# Mutations in a minibinder against ycf27

The target is the probable transcriptional regulator ycf27. Its binding site combines a helix bearing hydrophobic and charged side chains with neighbouring loops and the start of another helix.

Target sequence: MESKRKILIIEDEHDISRILRDYLTKKQYEAAVAGNGQDGLQMMDILQPDYIILDIMLPDMDGIDVCREIRRRNNIPILILSARGSDTDKVLGLGFGADDYMTKPFSLSELNARINAHFRRYDSLSTEQIDKKAYKVTLNGNEVSLSAKEFELLFYLASHKNQVFSKSQLLDAIWGYAEYGDENTVTVYIRRLREKIEADPSRPSVLKTVWGVGYKFNHE

Starting minibinder, 67 residues: MRVIVKVNLDGEILTIIFHGEGLTPEEFEEYMERAFEEVIEGAPRMSPEEKELQRAFFRAPIRRLRQ

A model of the two together, with the target as the first chain:
Amino acid sequence: MESKRKILIIEDEHDISRILRDYLTKKQYEAAVAGNGQDGLQMMDILQPDYIILDIMLPDMDGIDVCREIRRRNNIPILILSARGSDTDKVLGLGFGADDYMTKPFSLSELNARINAHFRRYDSLSTEQIDKKAYKVTLNGNEVSLSAKEFELLFYLASHKNQVFSKSQLLDAIWGYAEYGDENTVTVYIRRLREKIEADPSRPSVLKTVWGVGYKFNHE
Amino acid sequence: MRVIVKVNLDGEILTIIFHGEGLTPEEFEEYMERAFEEVIEGAPRMSPEEKELQRAFFRAPIRRLRQ
Repeated sequence: MESKRKILIIEDEHDISRILRDYLTKKQYEAAVAGNGQDGLQMMDILQPDYIILDIMLPDMDGIDVCREIRRRNNIPILILSARGSDTDKVLGLGFGADDYMTKPFSLSELNARINAHFRRYDSLSTEQIDKKAYKVTLNGNEVSLSAKEFELLFYLASHKNQVFSKSQLLDAIWGYAEYGDENTVTVYIRRLREKIEADPSRPSVLKTVWGVGYKFNHE
Repeated sequence: MRVIVKVNLDGEILTIIFHGEGLTPEEFEEYMERAFEEVIEGAPRMSPEEKELQRAFFRAPIRRLRQ
């Protein structure tokens, strides 16, 4: 009845990509593999996937550039696969445009938990009046384009005006895997939202930090 | 020569440090592969798919060392 969710895997290590594709197919996803960045971008346009798994270590392109190019074209959710030696905060904080990350070596159960949590929340939000074709918000008369996770985070905070949420609470509410997640993911997304919606991101008036506690949507 | 390998044993990260003093590159690689396989086979709660993924993660760094 329901069409399968489509997942594009951009990964040059054949054994890894085959294992991921076979696993996700068993989990009832429609999984496709691209072995390099150029093929990944082409297949993304043709397939129009619901989710992208992107290894940043690609043979033909810098995976960061692939991530930026995807974000330039669309807001399809991106899970980055990165080496443990990468600076996780730097990868997230440099504005890759990615929605989530996972360090190698990861488990299939961890991968499944992240993907399931994503689609579970997406379906919930879509029944609660989200425009699936566009994640656009009008703020102070200006239209702002948000990624799926940016919209979810902003919407959650705005729906609970002046309520303070810890990083752990937001991680669980928006990503659904606090036992697997990094609270720095929340920090990166608050920064990205501020850059898009605050008049001065360095002096936020909408998305406020409550030091030692968390974040809130400020409403006077 | 020292090689550091991480293995995900169904959510738990094991770090293995291999020391290759006194070994040829071929001997060192064979030693690492054998030791790694013993760790994987000693994890009876991991599915075959999980074990296969960890083998793929192990082989990728070793492949790059040959380059």

The binder's second helix lies against target I16, I19, F106 and L108, with salt bridges on either side, while its first strand meets target P105. All structures here, and all gains or losses in binding, are computed rather than measured. Each variant is made from the running best and compared with it.

Variant 1. K6Y, E50D and F57L are predicted to leave binding about the same. Binder Y6 keeps the lysine's contact with target P105 and adds R84. The shorter D50 holds target L108 but loses S107 and the hydrogen bond to the S109 backbone, while L57 reaches the same residues as phenylalanine. Gains and losses may cancel, and the start remains the running best.

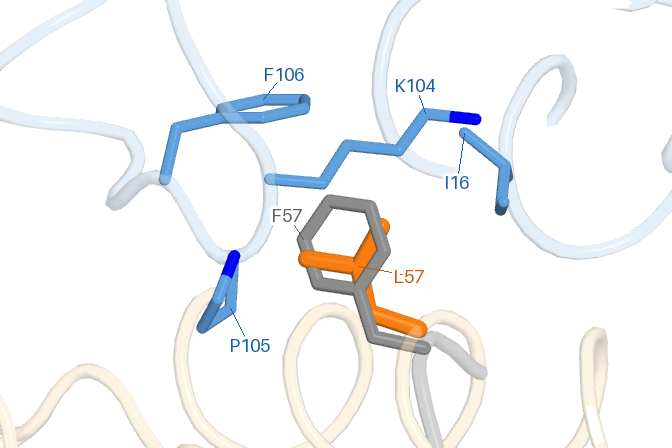
F57L beside target I16, K104, P105 and F106, with the old side chain gray, the new one orange and target residues blue. These views use one predicted model apiece and draw its polar contacts as dashes; only those that persist from model to model count as bonds in the text.

Variant 2. N8Y, E50Y and E52K are predicted to diminish binding greatly and are dropped. No reliable bound arrangement emerges. Originally, binder N8 and E50 hydrogen-bond to the target backbone, where tyrosines may be too bulky, and E52 pairs with target R18, which lysine could repel.

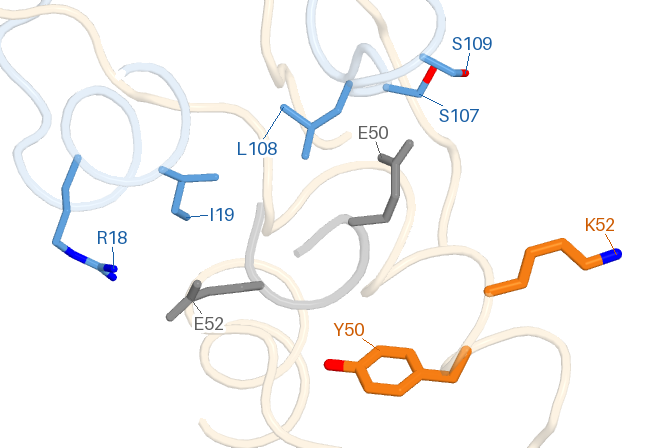
E50Y and E52K overlaid on the earlier pose, with target R18, I19, S107, L108 and S109.

Variant 3. With I13F, L53M and F57W, predicted binding is sharply diminished, so none is kept. In the running best, binder I13 grazes target P105, while L53 and F57 cover the hydrophobic patch around target F106. Larger or longer side chains may crowd this surface, though the variant's placement is uncertain.

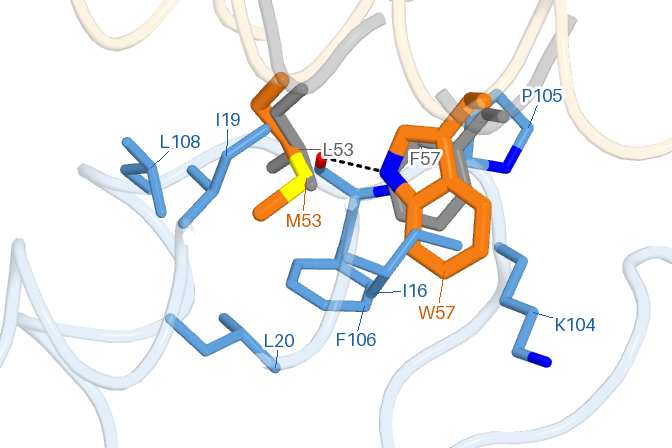
L53M and F57W among target I16, I19, L20, K104, P105, F106 and L108.

Variant 4. K6S, M32L and F57P greatly diminish modelled binding and are discarded. The complex is poorly defined, but proline probably distorts the binder's second helix as well as removing the ring that rests on target I16 and F106. Serine may fall short of target P105, and binder M32 has no lasting contact to lose.

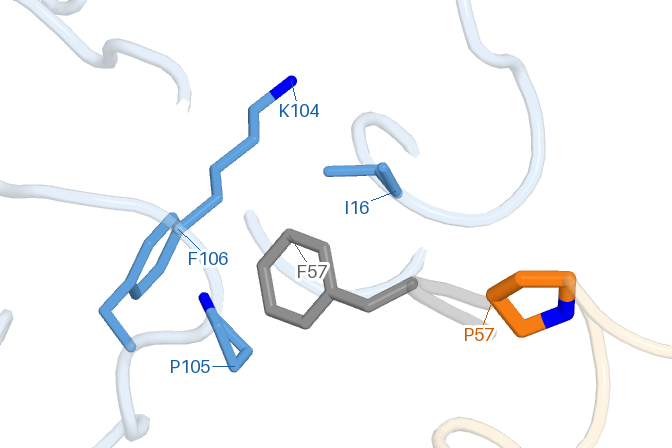
F57P overlaid on the earlier pose, with target I16, K104, P105 and F106.

Variant 5. Combining K6F, L23M and E52A is predicted to diminish binding severely, and the start is retained. The mutations replace the lysine lying on target P105, alter a binder loop outside the interface and remove the salt bridge to target R18. Without a dependable model of the complex, the cause is unclear.

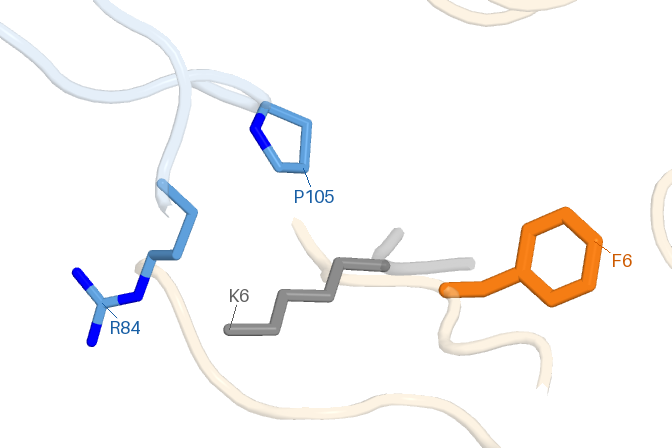
K6F overlaid on the earlier pose, with target R84 and P105.

Variant 6. K6Y, I13V and E52A are predicted to boost binding, giving a new running best. Binder Y6 adds target R84 to its P105 contact, and V13 rests against R84 where isoleucine only brushed P105. A52 gives up the salt bridge to target R18 and most contact with I19, so that bridge appears dispensable. Packing around R84 plausibly supplies the gain, although no mutation is tested alone.

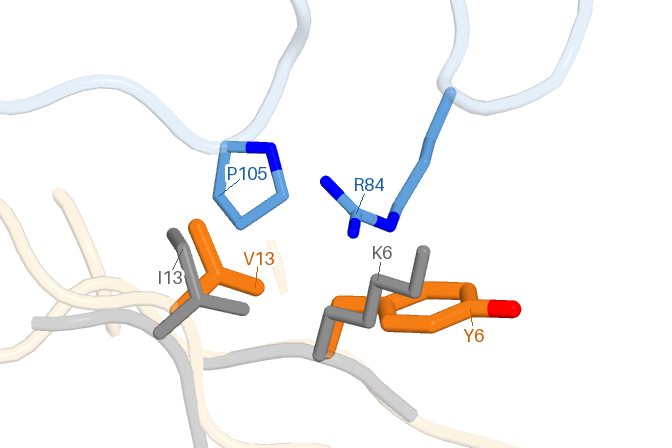
K6Y and I13V beside target R84 and P105.

Variant 7. V13D, E49L and R63K are expected to diminish binding greatly and are rejected. Aspartate replaces the valine packed against target R84, leucine cannot form the salt bridge to target K26, and lysine may not reproduce arginine's pairing with target E13 and D15. Any of these could matter, as the binder cannot be placed reliably.

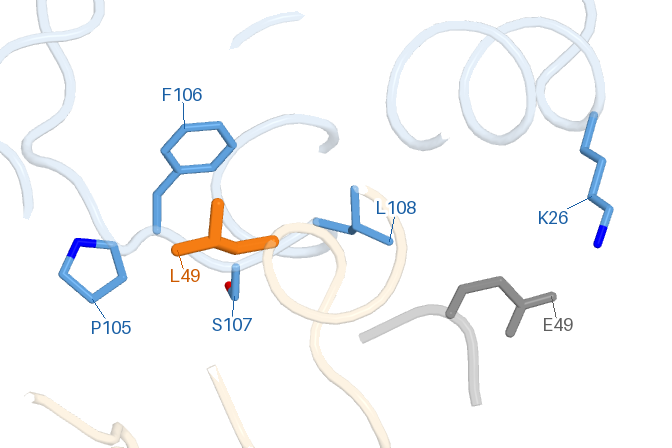
E49L overlaid on the earlier pose, with target K26 and P105 through L108.

Variant 8. D10N, L14K and A43Q boost predicted binding and are carried forward. None of these binder positions touches the target consistently, before or after. Binder L53 gains contact with target S107, which might reflect a small shift in fit, but the contacts offer no direct explanation.

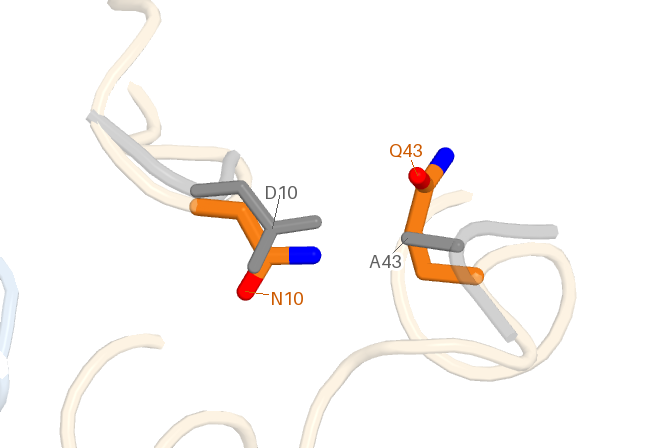
D10N and A43Q, with no target residue close enough to draw.

Variant 9. Together, E29D, E50N and P61F are predicted to boost binding, and they join the running best. Binder N50 preserves packing against target S107 and L108 and the L108 backbone hydrogen bond, but loses the bond to S109. A negative charge therefore seems unnecessary here. Binder positions 29 and 61 stay off the interface; elsewhere, V13 regains contact with target R84 and L53 loses target S107. The source of the gain is unresolved.

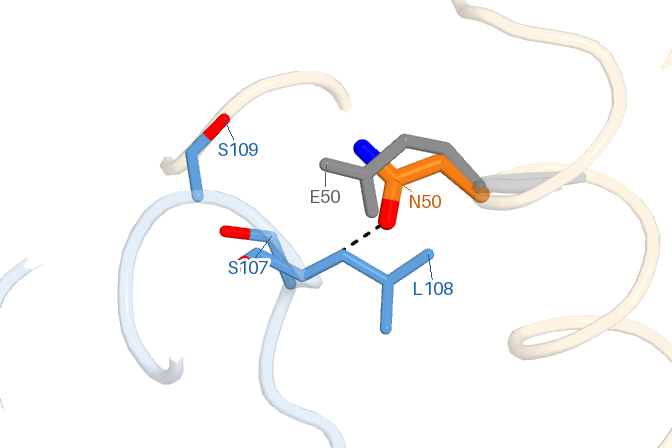
E50N beside target S107, L108 and S109.

Variant 10. After E49Q, N50W and F57L, computed binding is greatly diminished, and the running best stands. No trustworthy complex is obtained. Since variant 1 tolerates L57, suspicion falls more on binder Q49, which lacks the charge to pair with target K26, and W50, which puts a large ring where asparagine bonds to the target L108 backbone.

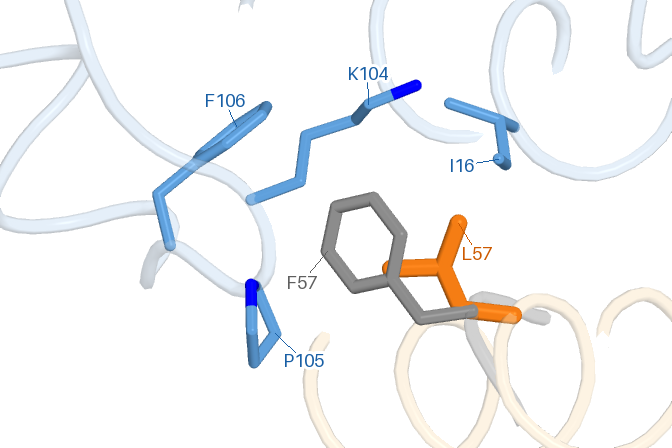
F57L overlaid on the earlier pose, with target I16, K104, P105 and F106.

Variant 11. Y6L, N50T and R59Y are predicted to diminish binding and are not kept. Binder L6 still lies against target R84 and P105, but T50 loses the L108 backbone hydrogen bond and only skims that surface. Binder Y59 also loses arginine's faint contact with target D15. Threonine's short, branched side chain may be poorly shaped to reach the backbone.

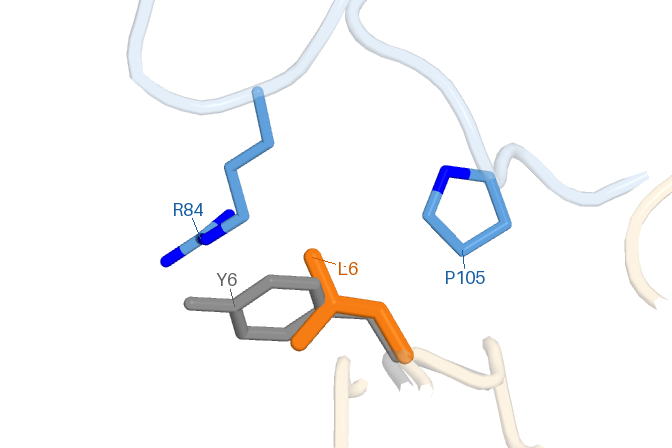
Y6L beside target R84 and P105.

Variant 12. The binder mutations I16L, E30A and R45D boost modelled binding and enter the running best. They sit in the second strand, the first helix and a loop, respectively, and neither old nor new residues engage the target steadily. An effect on the binder's own fold is possible, since alanine favors helices, but the contacts do not explain the result.

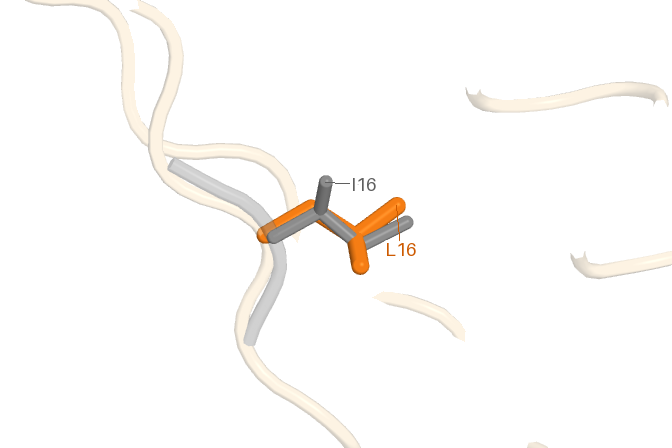
Binder I16L, with no target residue close enough to draw.

Variant 13. E37D, I40L and E41A leave predicted binding essentially unchanged and are not adopted. All lie in the binder's first helix and lack persistent target contact in either form, so shortening an acid, reshaping a hydrophobic side chain and removing a charge alter no direct interaction.

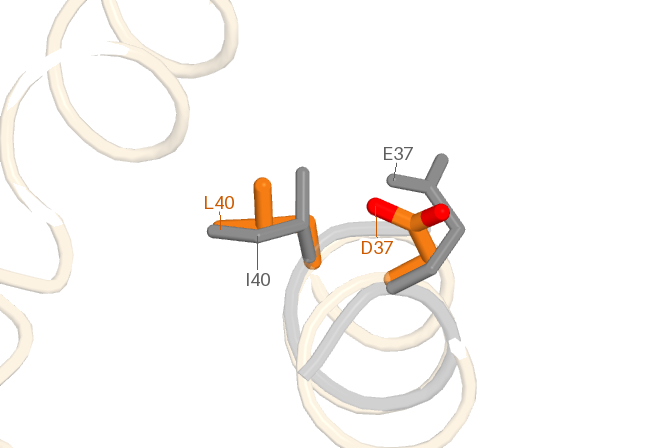
E37D and I40L, with no target residue close enough to draw.

Variant 14. V13Y, A56L and F57M are predicted to diminish binding sharply and are dropped. In the running best, the small binder residues V13 and A56 fit against target R84 and against D15 and I16, respectively. Larger replacements may hold the surfaces apart, and flexible methionine may cover the patch less well than F57. The variant's geometry is too uncertain to tell.

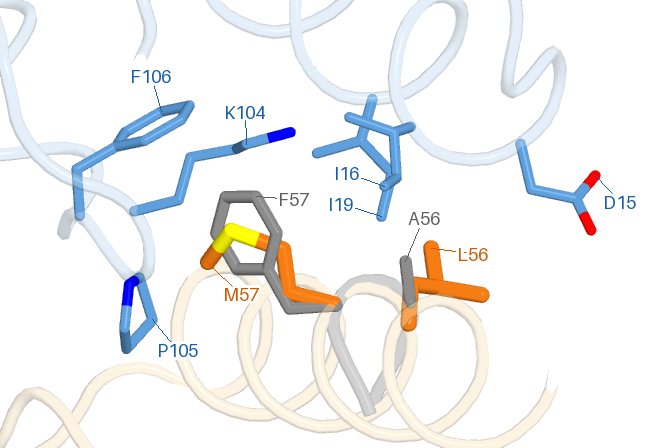
F57M and A56L near target D15, I16, I19, K104, P105 and F106.

Variant 15. With Y6D, N8I and F57W, binding is expected to diminish greatly, so the running best stays. Binder D6 gains a salt bridge to target R84, but I8, though still packed in place, cannot make asparagine's hydrogen bonds to the target P105 backbone and E110. W57 also loses target P105. These losses may outweigh the new charge pair.

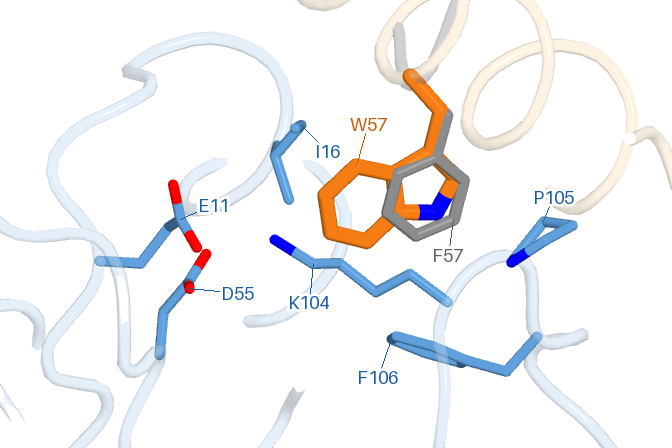
F57W among target E11, I16, D55, K104, P105 and F106.

Variant 16. N8Q, G11V and R64H diminish predicted binding and are set aside. Binder Q8 keeps its packing but loses the hydrogen bonds to target P105 and E110, suggesting that the amide's reach matters. V11 loses glycine's light touch on target S107 and E110. H64 forfeits the salt bridges to target D12 and E13, and removing the like charge near target K104 apparently does not compensate.

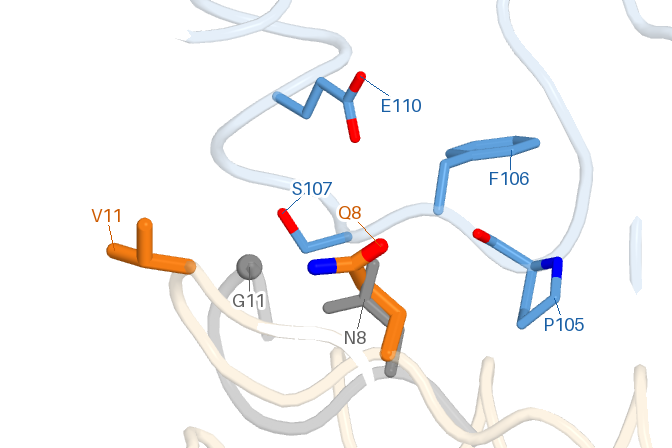
N8Q and G11V with target P105, F106, S107 and E110.

Variant 17. E49D, F57W and R64K are predicted to diminish binding greatly and are discarded. Binder D49 still pairs with target K26, and W57 meets the same residues as phenylalanine. However, K64 keeps target E13 while losing D12, and binder A56 loses target I16. Tryptophan may lift the helix, although these modest contact changes do not fully explain so large a drop.

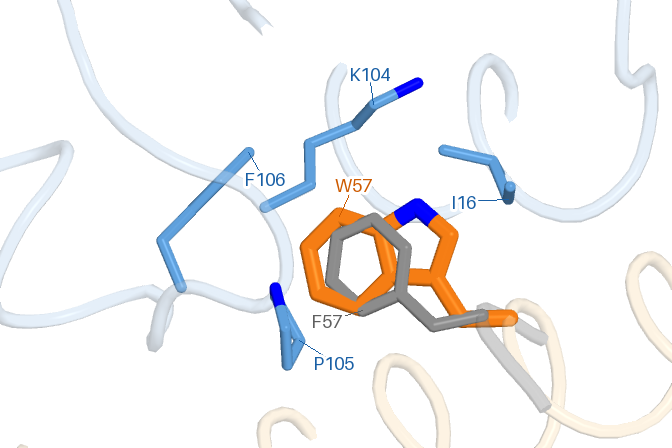
F57W beside target I16, K104, P105 and F106.

The best design overall is variant 12, which accumulates the mutations of variants 6, 8, 9 and 12. It is predicted to bind far better than the start, and its interface is modelled with confidence.

Final sequence: MRVIVYVNLNGEVKTLIFHGEGLTPEEFDAYMERAFEEVIEGQPDMSPENKALQRAFFRAFIRRLRQ

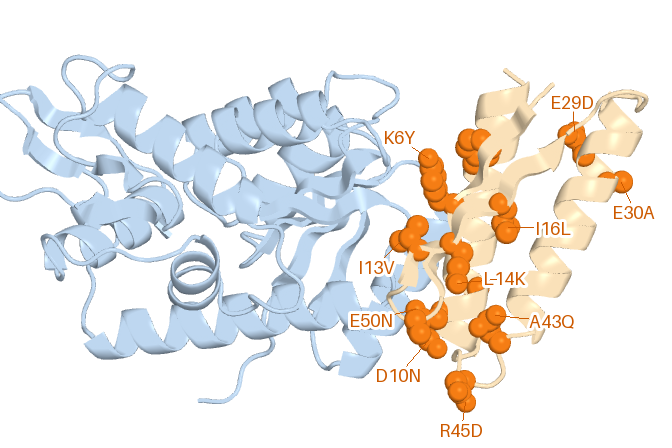
The final complex, with the target pale blue, the binder pale orange and side chains that differ from the start as orange spheres.

For this target, the predictions favor a binder helix that sets L53 and F57 on the hydrophobic patch of target I16, I19, L20, P105, F106 and L108, with small alanines at binder positions 56 and 60. Around that core, they favor amides that hydrogen-bond to the target backbone: binder N8 to P105, Q54 to F106 and N50 to L108. At the edges, binder Y6 and V13 pack against target R84, binder E49 pairs with target K26, and binder R63 and R64 meet the acidic loop at target D12 and E13. A salt bridge to target R18 appears optional.

The predictions disfavor tryptophan or proline at binder position 57, aromatic rings at 13 or 50, extra bulk at 56, loss of the charge at 49, and the replacements tried for N8 and R64. Each of these comes with other mutations, so the individual preferences remain inferences.